Engineer: The target is a CC-NBS-LRR class disease resistance protein from almond, Prunus dulcis, possibly a single domain of it: MANLAKLEFAALDLSGDNYLSWVLDAKIHLRANGLGQTIVDENDASPEENAKAMIFLRRHIHEALKSEYVVVDEPLVLWKALGERYDHQRTVTLPRARYE

The starting binder is a 125-residue nanobody: EVQLVESGGGLVQPGGSLRLSCAASGVTYPVRATGWFRQAPGKGREFVATHKTDGGIDRTNYADSVKGRFTISRDNAGNSVYLQMNSLRAEDTAVYYCLFEVAISKRPTNAKLYWGQGTQVTVSS

Structure prediction before any mutation:
């Protein structure tokens, strides 16, 4: 993507329909920027690395998700929370986004 | 396993007050942050208030819609969080959920979010 004002890939939808592709794209971009360890359990990421990863992740998720997870300032915590919400293989997706 | 139980919801008239409580059990490592969120019918979940401790310094933050009317607080043991809701309005009607961010190890990035089951608040004239 040549335009810095554009997202590198689609932001995570509130529905989670694009969750699997979002995960793959996010992992690739974090690795490419030297931030791959920030979303791995038991990592030794620095505060600076974690801040960079948080900025990146927040840019690539739906505004409603940013608001819902406003308490979170560490990428591993956010990463795991999104997995619990949208990864139907191992977690129950929280239905709160569907109370409409 | 960490479990959260909200209480204190109910029916109240406009201008009234309620105090929500959320008690955590099964907490082994420190609670790093707490918060309250709400979801009204037909809407997404909305941030209400947070209390976060960083290096012994407590910080609170509020949604603009509740500033000056709602107060988040935490007991001295840190395993319960409260939301004092004053001057309630019809638009405050929602299911209120508490949130705890609890460490799962001594590493700075190792924490997990826990949500309560929700308590209904209804403000009706």
């Amino acid at each position: 993507m040549a335009n810095l004002a554009k997202l590198e890939f689609a932001a995570l939808d509130l529905s989670g329909d694009n969750y699997l592709s979002w995960v793959l794209d996010a992992k690739i971009h974090l690795r490419a920027n030297g931030l791959g360890q920030t979303i791995v359990d038991e990592n030794d990421a620095s505060p600076e690395e974690n801040a960079k990863a948080m900025i990146f992740l927040r840019r690539h998720i739906h505004e409603a998700l940013k608001s819902e997870y406003v308490v979170v300032d560490e990428p591993l915590v956010l990463w795991k929370a999104l997995g619990e919400r949208y990864d139907h293989q191992r977690t129950v997706t929280l239905p709160r986004a569907r109370y409409e | 396993e960490v479990q959260l139980v909200e209480s204190g919801g109910g029916l109240v008239q406009p201008g009234g007050s309620l105090r929500l409580s959320c008690a955590a059990s099964g907490v082994t490592y420190p609670v790093r942050a707490t918060g309250w969120f709400r979801q009204a019918p037909g809407k997404g979940r909305e941030f209400v208030a947070t209390h976060k401790t960083d290096g012994g310094i407590d910080r609170t933050n509020y949604a603009d819609s509740v500033k000056g009317r709602f107060t988040i607080s935490r007991d001295n043991a840190g395993n319960s969080v409260y939301l004092q809701m004053n001057s309630l309005r019809a638009e405050d009607t929602a299911v209120y959920y508490c949130l705890f961010e609890v460490a799962i190890s001594k590493r700075p990035t190792n924490a997990k979010l826990y949500w309560g089951q929700g308590t209904q608040v209804t403000v009706s004239s």

Where do they meet?

Analyst: The site takes in target loop residues E42, N43 and V70 to E74, plus helical residues S67 to Y69, L76, V77 and E84. Nanobody residues R32, R45, K52, R107 and K112 form salt bridges there, while F37, F47, T50, L99, L113 and W115 provide packing. Numbering runs sequentially along each chain, without an antibody scheme. Every structure and every effect on binding here is computed rather than measured.

Engineer: The first step makes two substitutions in the nanobody, A33N in CDR1 and A111T in CDR3. The alanines only graze target V71 and V77, respectively. Does this give better predicted affinity than the start?

Analyst: No, far poorer, and the model cannot place the binder reliably. Larger, more polar side chains may fit badly beside those valines, though either substitution could be responsible.

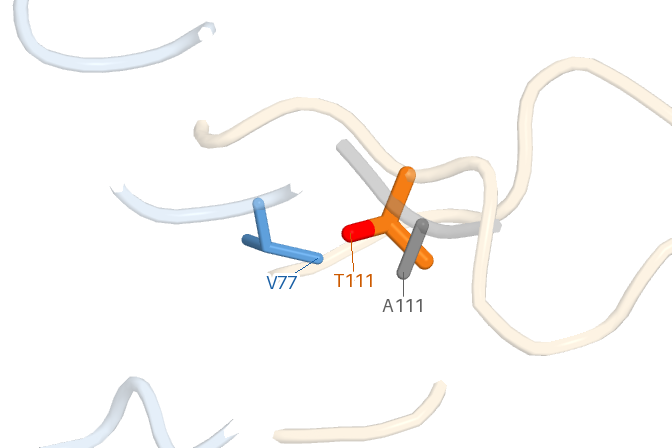
A111T beside target V77, with the old side chain in gray, the new one in orange and the target in blue. Throughout, dashed lines are the polar contacts of just the one model drawn; some don't hold up in repeat predictions, and the text doesn't count them.

Engineer: Next come I104Q and P108R, both in CDR3. I104 brushes target K80, and P108 brushes target E74. Is modelled binding tightened or loosened?

Analyst: Seemingly neither. Q104 makes no lasting contact and R108 only skims E74, so the added charge finds no firm partner. The start remains the current lead.

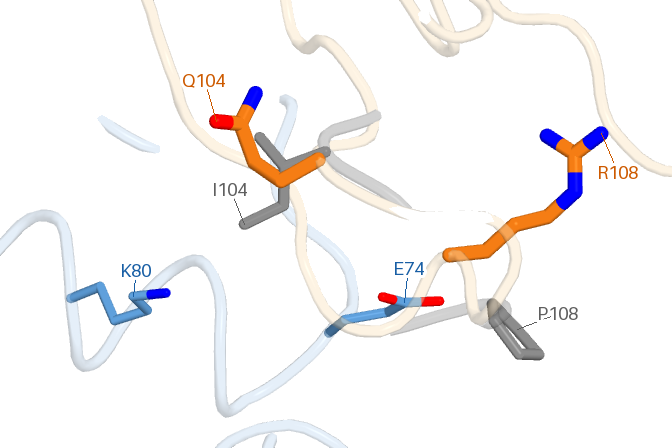
P108R and I104Q with target E74 and K80.

Engineer: Take R107F with L113N, in CDR3. R107 rests on target E42, forms salt bridges with E42 and D44, and hydrogen-bonds to the N43 backbone. L113 lies against target Y69, V72, V77 and A81. Is the pair expected to enhance or reduce affinity?

Analyst: It is expected to reduce it sharply, with no dependable bound structure. Removing a charge from an acidic patch and putting an amide on a hydrophobic one are both plausible causes.

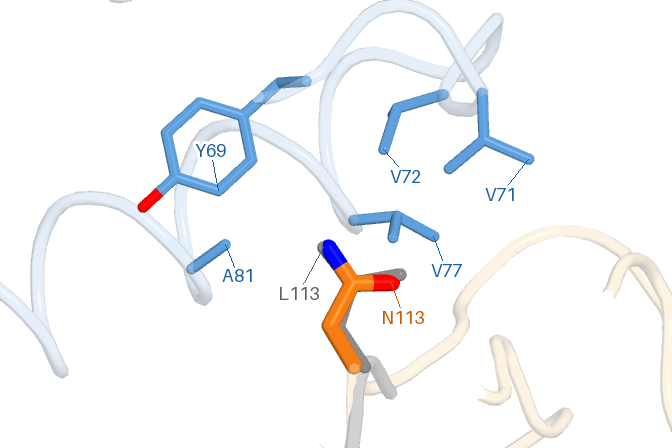
L113N, overlaid on the earlier design's pose, with target Y69, V71, V72, V77 and A81.

Engineer: Suppose I104L and P108R were present, again replacing light contacts with target K80 and E74. Would the model call this a poorer binder?

Analyst: No, a better one, and it becomes the current lead. R108 now lies against E74 and forms salt bridges with target D73 and E74. Binder A33 settles onto target V71, while binder R32 loses its bridge to E74 and L113 leaves target V77. L104 has no stable contact, yet it is the only difference from the I104Q variant, so it may help by shaping the loop that presents the arginine.

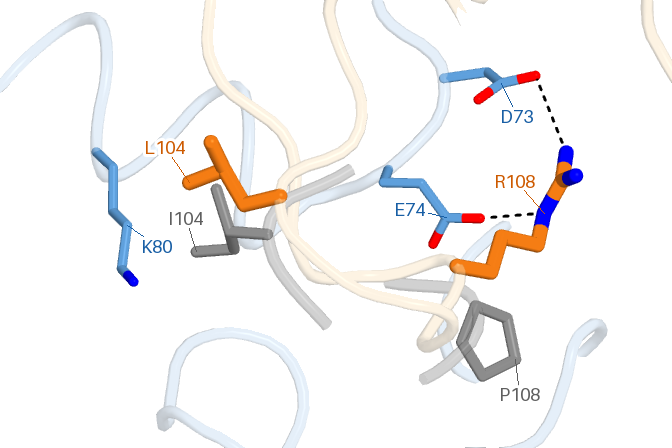
P108R and I104L with target D73, E74 and K80.

Engineer: Now A33N with L113N. In the current lead, A33 sits on target V71, and L113 on target Y69 and V72. Is this variant predicted to strengthen or weaken binding?

Analyst: Predicted to weaken it greatly, and no trustworthy pose emerges. Both substitutions put polar amides against nonpolar surface, which probably costs desolvation with little in return.

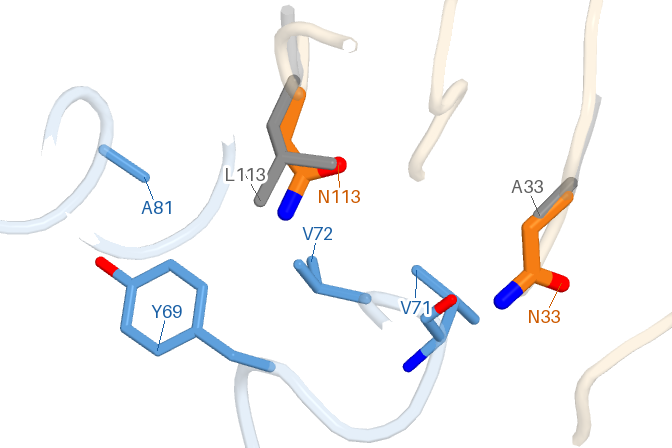
L113N and A33N, overlaid on the earlier design's pose, with target Y69, V71, V72 and A81.

Engineer: Does L113M alone, at that same contact with target Y69 and V72, leave predicted affinity intact?

Analyst: No, it drops steeply, and the binder's placement becomes uncertain. Methionine is hydrophobic too, so the position seems to need a particular shape, perhaps a compact, branched one.

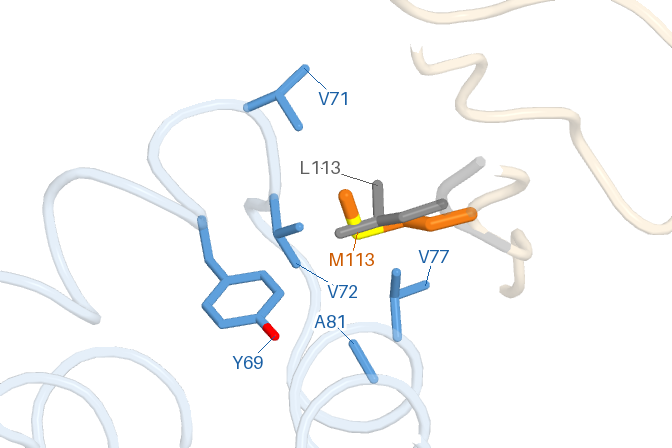
L113M with target Y69, V71, V72, V77 and A81.

Engineer: Consider R32Y in CDR1 with K52I in CDR2. R32 grazes target D73 and E74. K52 forms a salt bridge with D73, lies against target V71 and hydrogen-bonds to its backbone. Is modelled affinity better than the current lead's?

Analyst: No, much poorer, with no credible docking. Two positive charges disappear from beside an acidic loop, a likely cause, though their shares can't be separated.

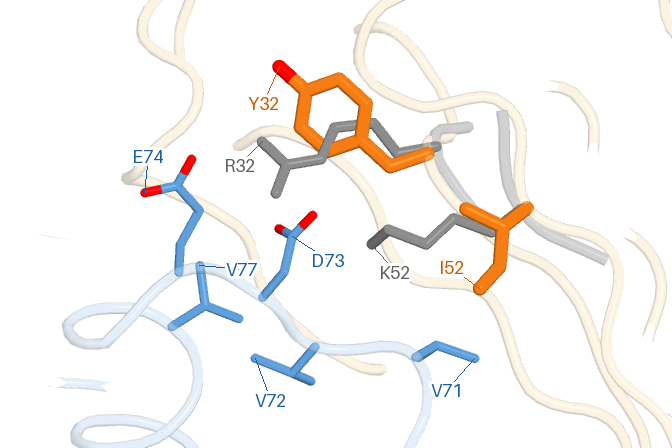
K52I and R32Y, overlaid on the earlier design's pose, with target V71, V72, D73 and E74.

Engineer: P30G changes a CDR1 proline that has no persistent contact with the target. Does the prediction show binding tightened or loosened?

Analyst: Tightened, by the look of it, and P30G joins the current lead. G30 makes no lasting contact either, so contacts don't explain the gain. Glycine may free the backbone to position its neighbors better.

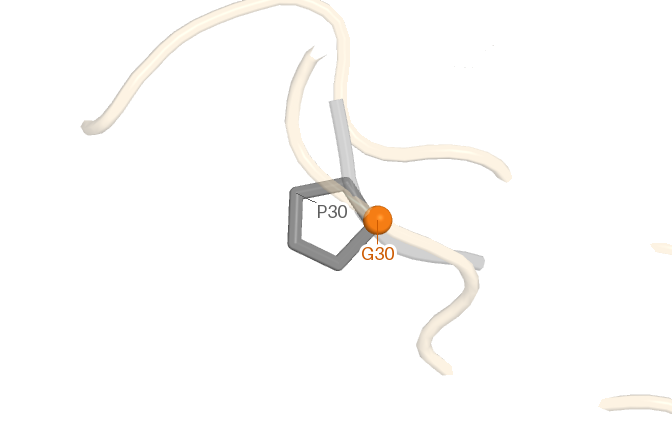
P30G, with no target residue close enough to be drawn.

Engineer: R108P restores the original proline, where the arginine lies against target E74 and forms a salt bridge with it. Is that expected to be affinity-enhancing or affinity-reducing?

Analyst: Expected to be strongly reducing. P108 hardly reaches E74. Binder R32 regains its bridge to E74 and L113 returns to target V77, but binder A33 and T109 lose their packing on target V71 and L76. This substitution isolates R108, whose charge and reach appear important in the current lead.

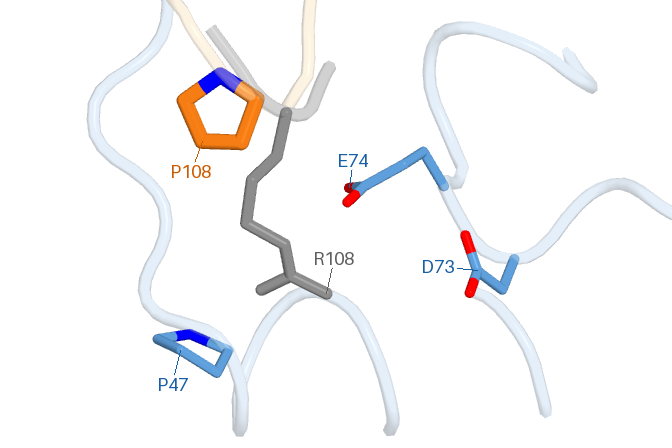
R108P with target P47, D73 and E74.

Engineer: Suppose A33W and R108Y were present, replacing the alanine on target V71 and the arginine paired with target E74. Would predicted binding be poorer?

Analyst: Yes, far poorer, and the complex can't be modelled with confidence. Tryptophan may be too bulky for the alanine's space, and tyrosine cannot form the salt bridge. Either might be enough.

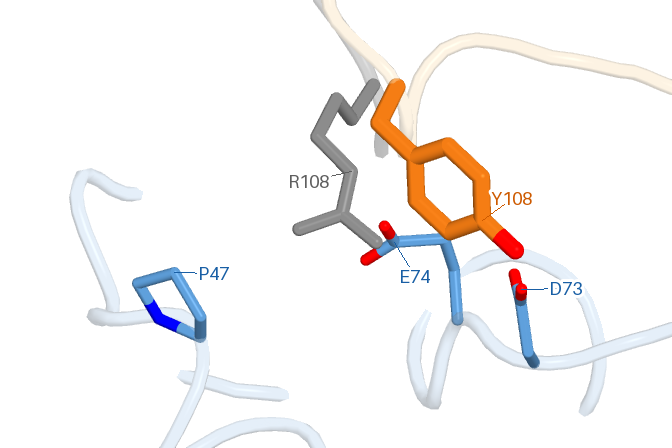
R108Y, overlaid on the earlier design's pose, with target P47, D73 and E74.

Engineer: What about R107H with L113F? R107 rests on target E42, hydrogen-bonds to the E42 and N43 backbones and pairs with D44. L113 still meets target Y69 and V72. Is binding predicted to strengthen or weaken?

Analyst: To weaken severely, leaving no reliable pose. Histidine is shorter than arginine and mostly uncharged, while a phenyl ring may not fit the leucine's space. Neither substitution is isolated here.

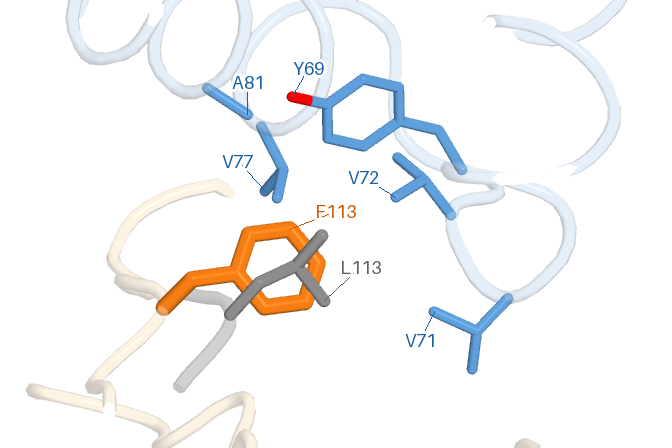
L113F with target Y69, V71, V72, V77 and A81.

Engineer: In the current lead, binder R32 forms a salt bridge with target D73. Does R32L leave computed affinity intact?

Analyst: No, it falls a long way, and the model finds no convincing placement. With only this residue changed, the likely lesson is that the acidic loop needs a positive partner here, even though the arginine's contacts vary between designs.

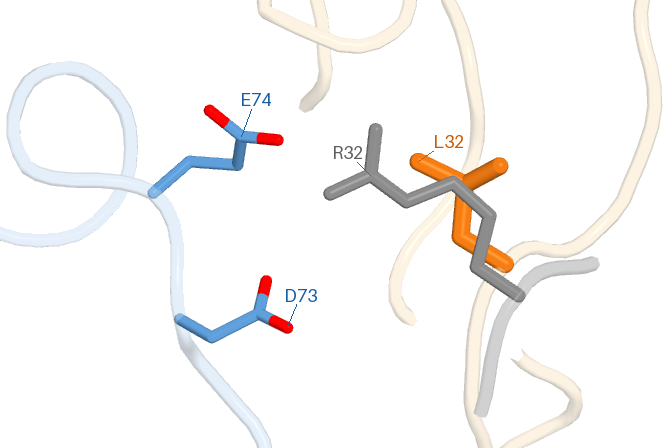
R32L with target D73 and E74.

Engineer: The next step combines L99G and A111I in CDR3. L99 presses on target V71, and A111 just reaches target V77. Does the pair give better predicted affinity?

Analyst: No, far poorer, without a well-defined complex. Glycine strips away a side chain covering V71, and isoleucine may crowd V77. The blame could lie with either.

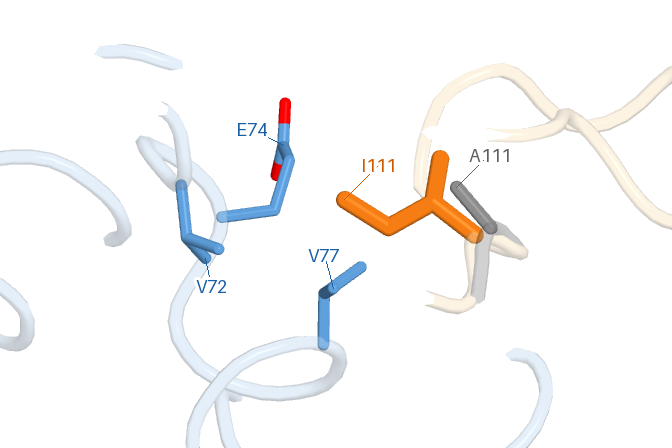
A111I, overlaid on the earlier design's pose, with target V72, E74 and V77.

Engineer: Then E101L and T109D, also in CDR3. E101 skims target V71, V72 and V77, and T109 rests on target L76. Is modelled binding tightened or loosened?

Analyst: Tightened, it appears, and both enter the current lead. L101 packs against V71 and V72, while D109 keeps the L76 contact and hydrogen-bonds to target N43. Binder F37 also gains target S67. In exchange, binder R107 loses its E42 backbone bond and D44 bridge, and L113 leaves V72. Replacing an acid among valines with leucine makes chemical sense, but the new hydrogen bond may contribute too.

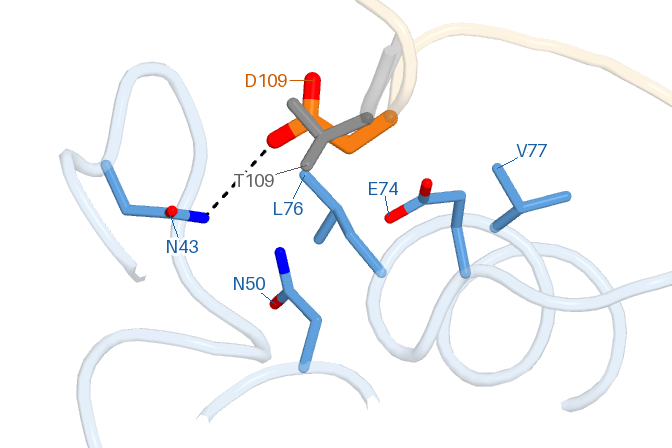
T109D with target N43, N50, E74, L76 and V77.

Engineer: Take L101D with A111I. L101 covers target V71 and V72, and A111 lightly touches target V77. Are they expected to enhance or reduce affinity?

Analyst: To reduce it heavily, with no secure pose. Aspartate would bring negative charge onto the valines, close to the target's own acids. But A111I also appears in an earlier large loss, so it remains a suspect.

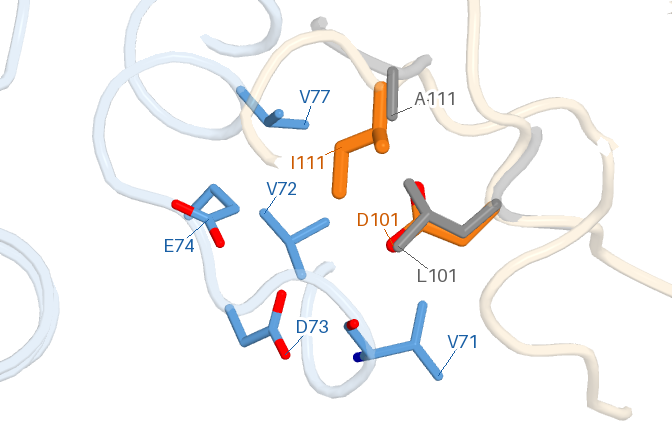
L101D and A111I, overlaid on the earlier design's pose, with target V71 to E74 and V77.

Engineer: Suppose R107I were present alone. The arginine now lies on target E42 and hydrogen-bonds to the N43 backbone. Would the modelled binder be poorer?

Analyst: Yes, plainly poorer. I107 holds no stable contact, and new packing between binder D109 and target E74 doesn't compensate. Arginine's length and hydrogen-bond donors probably matter at this loop.

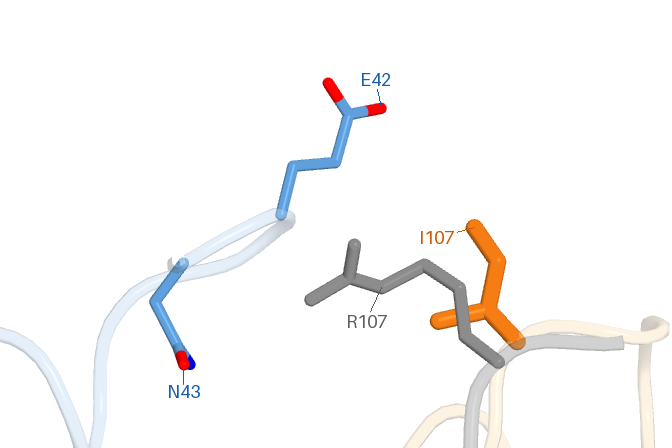
R107I with target E42 and N43.

Engineer: Now L101V and K112R, in CDR3. L101 sits against target V71 and V72, and K112 forms a salt bridge with target E84. Is this predicted to strengthen or weaken binding?

Analyst: Neither; predicted binding stays about the same, and the current lead stands. V101 only grazes V71, while R112 keeps the bridge and adds packing on E84. The pose shifts, with binder D109 meeting target E74, L113 regaining V72, and F37 leaving S67. Gains and losses may cancel.

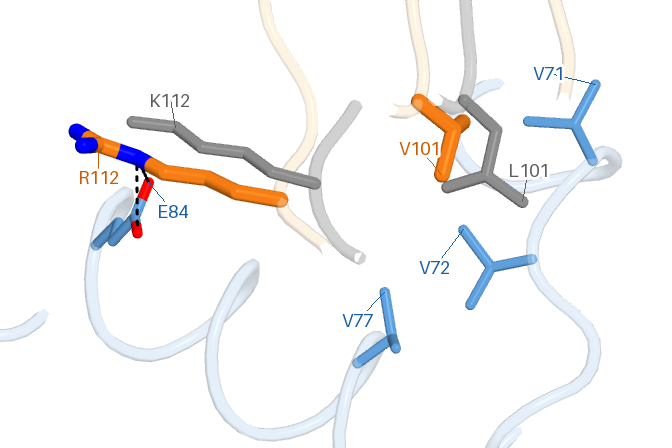
K112R and L101V with target V71, V72, V77 and E84.

Engineer: Consider T34S in CDR1 with D109K. T34 brushes target V71, while D109 hydrogen-bonds to target N43 and rests on L76. Is predicted affinity left intact?

Analyst: Yes, about intact, so neither is carried forward. S34 has no lasting contact. K109 lies against N43 and hydrogen-bonds to the backbone of target A45, and binder R107 recovers its bridge to D44. Position 109 seems to accept either charge, perhaps because each finds a polar partner.

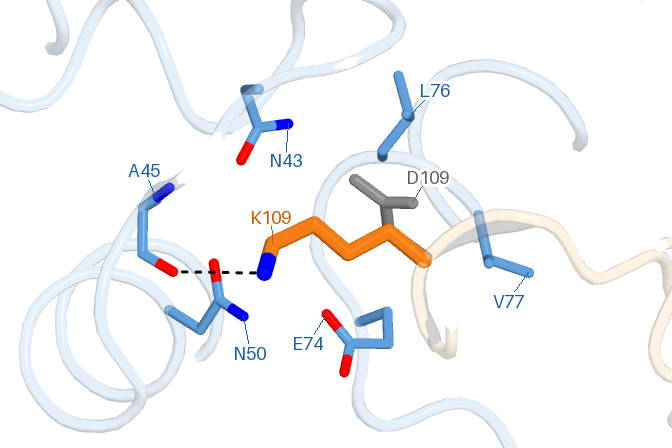
D109K with target N43, A45, N50 and L76.

Engineer: Next are N110S and L113I, in CDR3. N110 just reaches target V77, and L113 leans on target Y69. Is computed affinity better than the current lead's?

Analyst: No, about equal, and the lead is unchanged. S110 still grazes V77, and I113 keeps the Y69 contact. Isoleucine's apparent fit, unlike methionine's, supports a preference for branched aliphatic side chains.

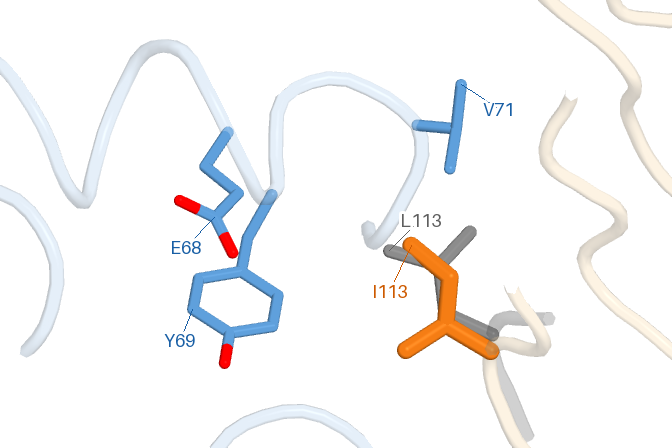
L113I with target E68, Y69 and V71.

Engineer: Which design comes out best overall?

Analyst: The one carrying P30G, E101L, I104L, P108R and T109D. It is predicted to bind far better than the start, with a confidently modelled interface.

Its sequence is: EVQLVESGGGLVQPGGSLRLSCAASGVTYGVRATGWFRQAPGKGREFVATHKTDGGIDRTNYADSVKGRFTISRDNAGNSVYLQMNSLRAEDTAVYYCLFLVALSKRRDNAKLYWGQGTQVTVSS

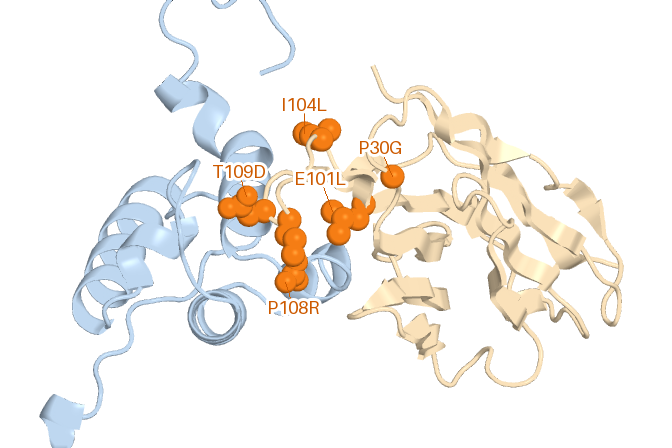
The whole final complex, with the target pale blue, the binder pale orange and side chains that differ from the start as orange spheres.

Engineer: What does this target want from a binder?

Analyst: The predictions favor a hydrophobic center bordered by positive charge. Binder A33, T50, L99 and L101 gather on target V71, with L101 also covering V72. Binder F37 meets target S67 and E68, and position 113 suits leucine or isoleucine against Y69.

Around that center, binder K52 pairs with target D73, R108 with E74, and lysine or arginine at 112 with E84, while R107 holds the target's E42 and N43. Single substitutions support keeping the binder's arginines at 32, 107 and 108, although R32 is not among the final design's firm contacts. Position 109 accepts aspartate or lysine near target N43. Glycine at 30 and leucine over glutamine at 104 are favored without steady contact, possibly through loop shape.

The predictions argue against removing those positive charges and against methionine at 113. On the weaker evidence of paired substitutions, they also disfavor enlarging the alanines at 33 and 111, glycine at 99, aspartate at 101, and polar or aromatic side chains at 113.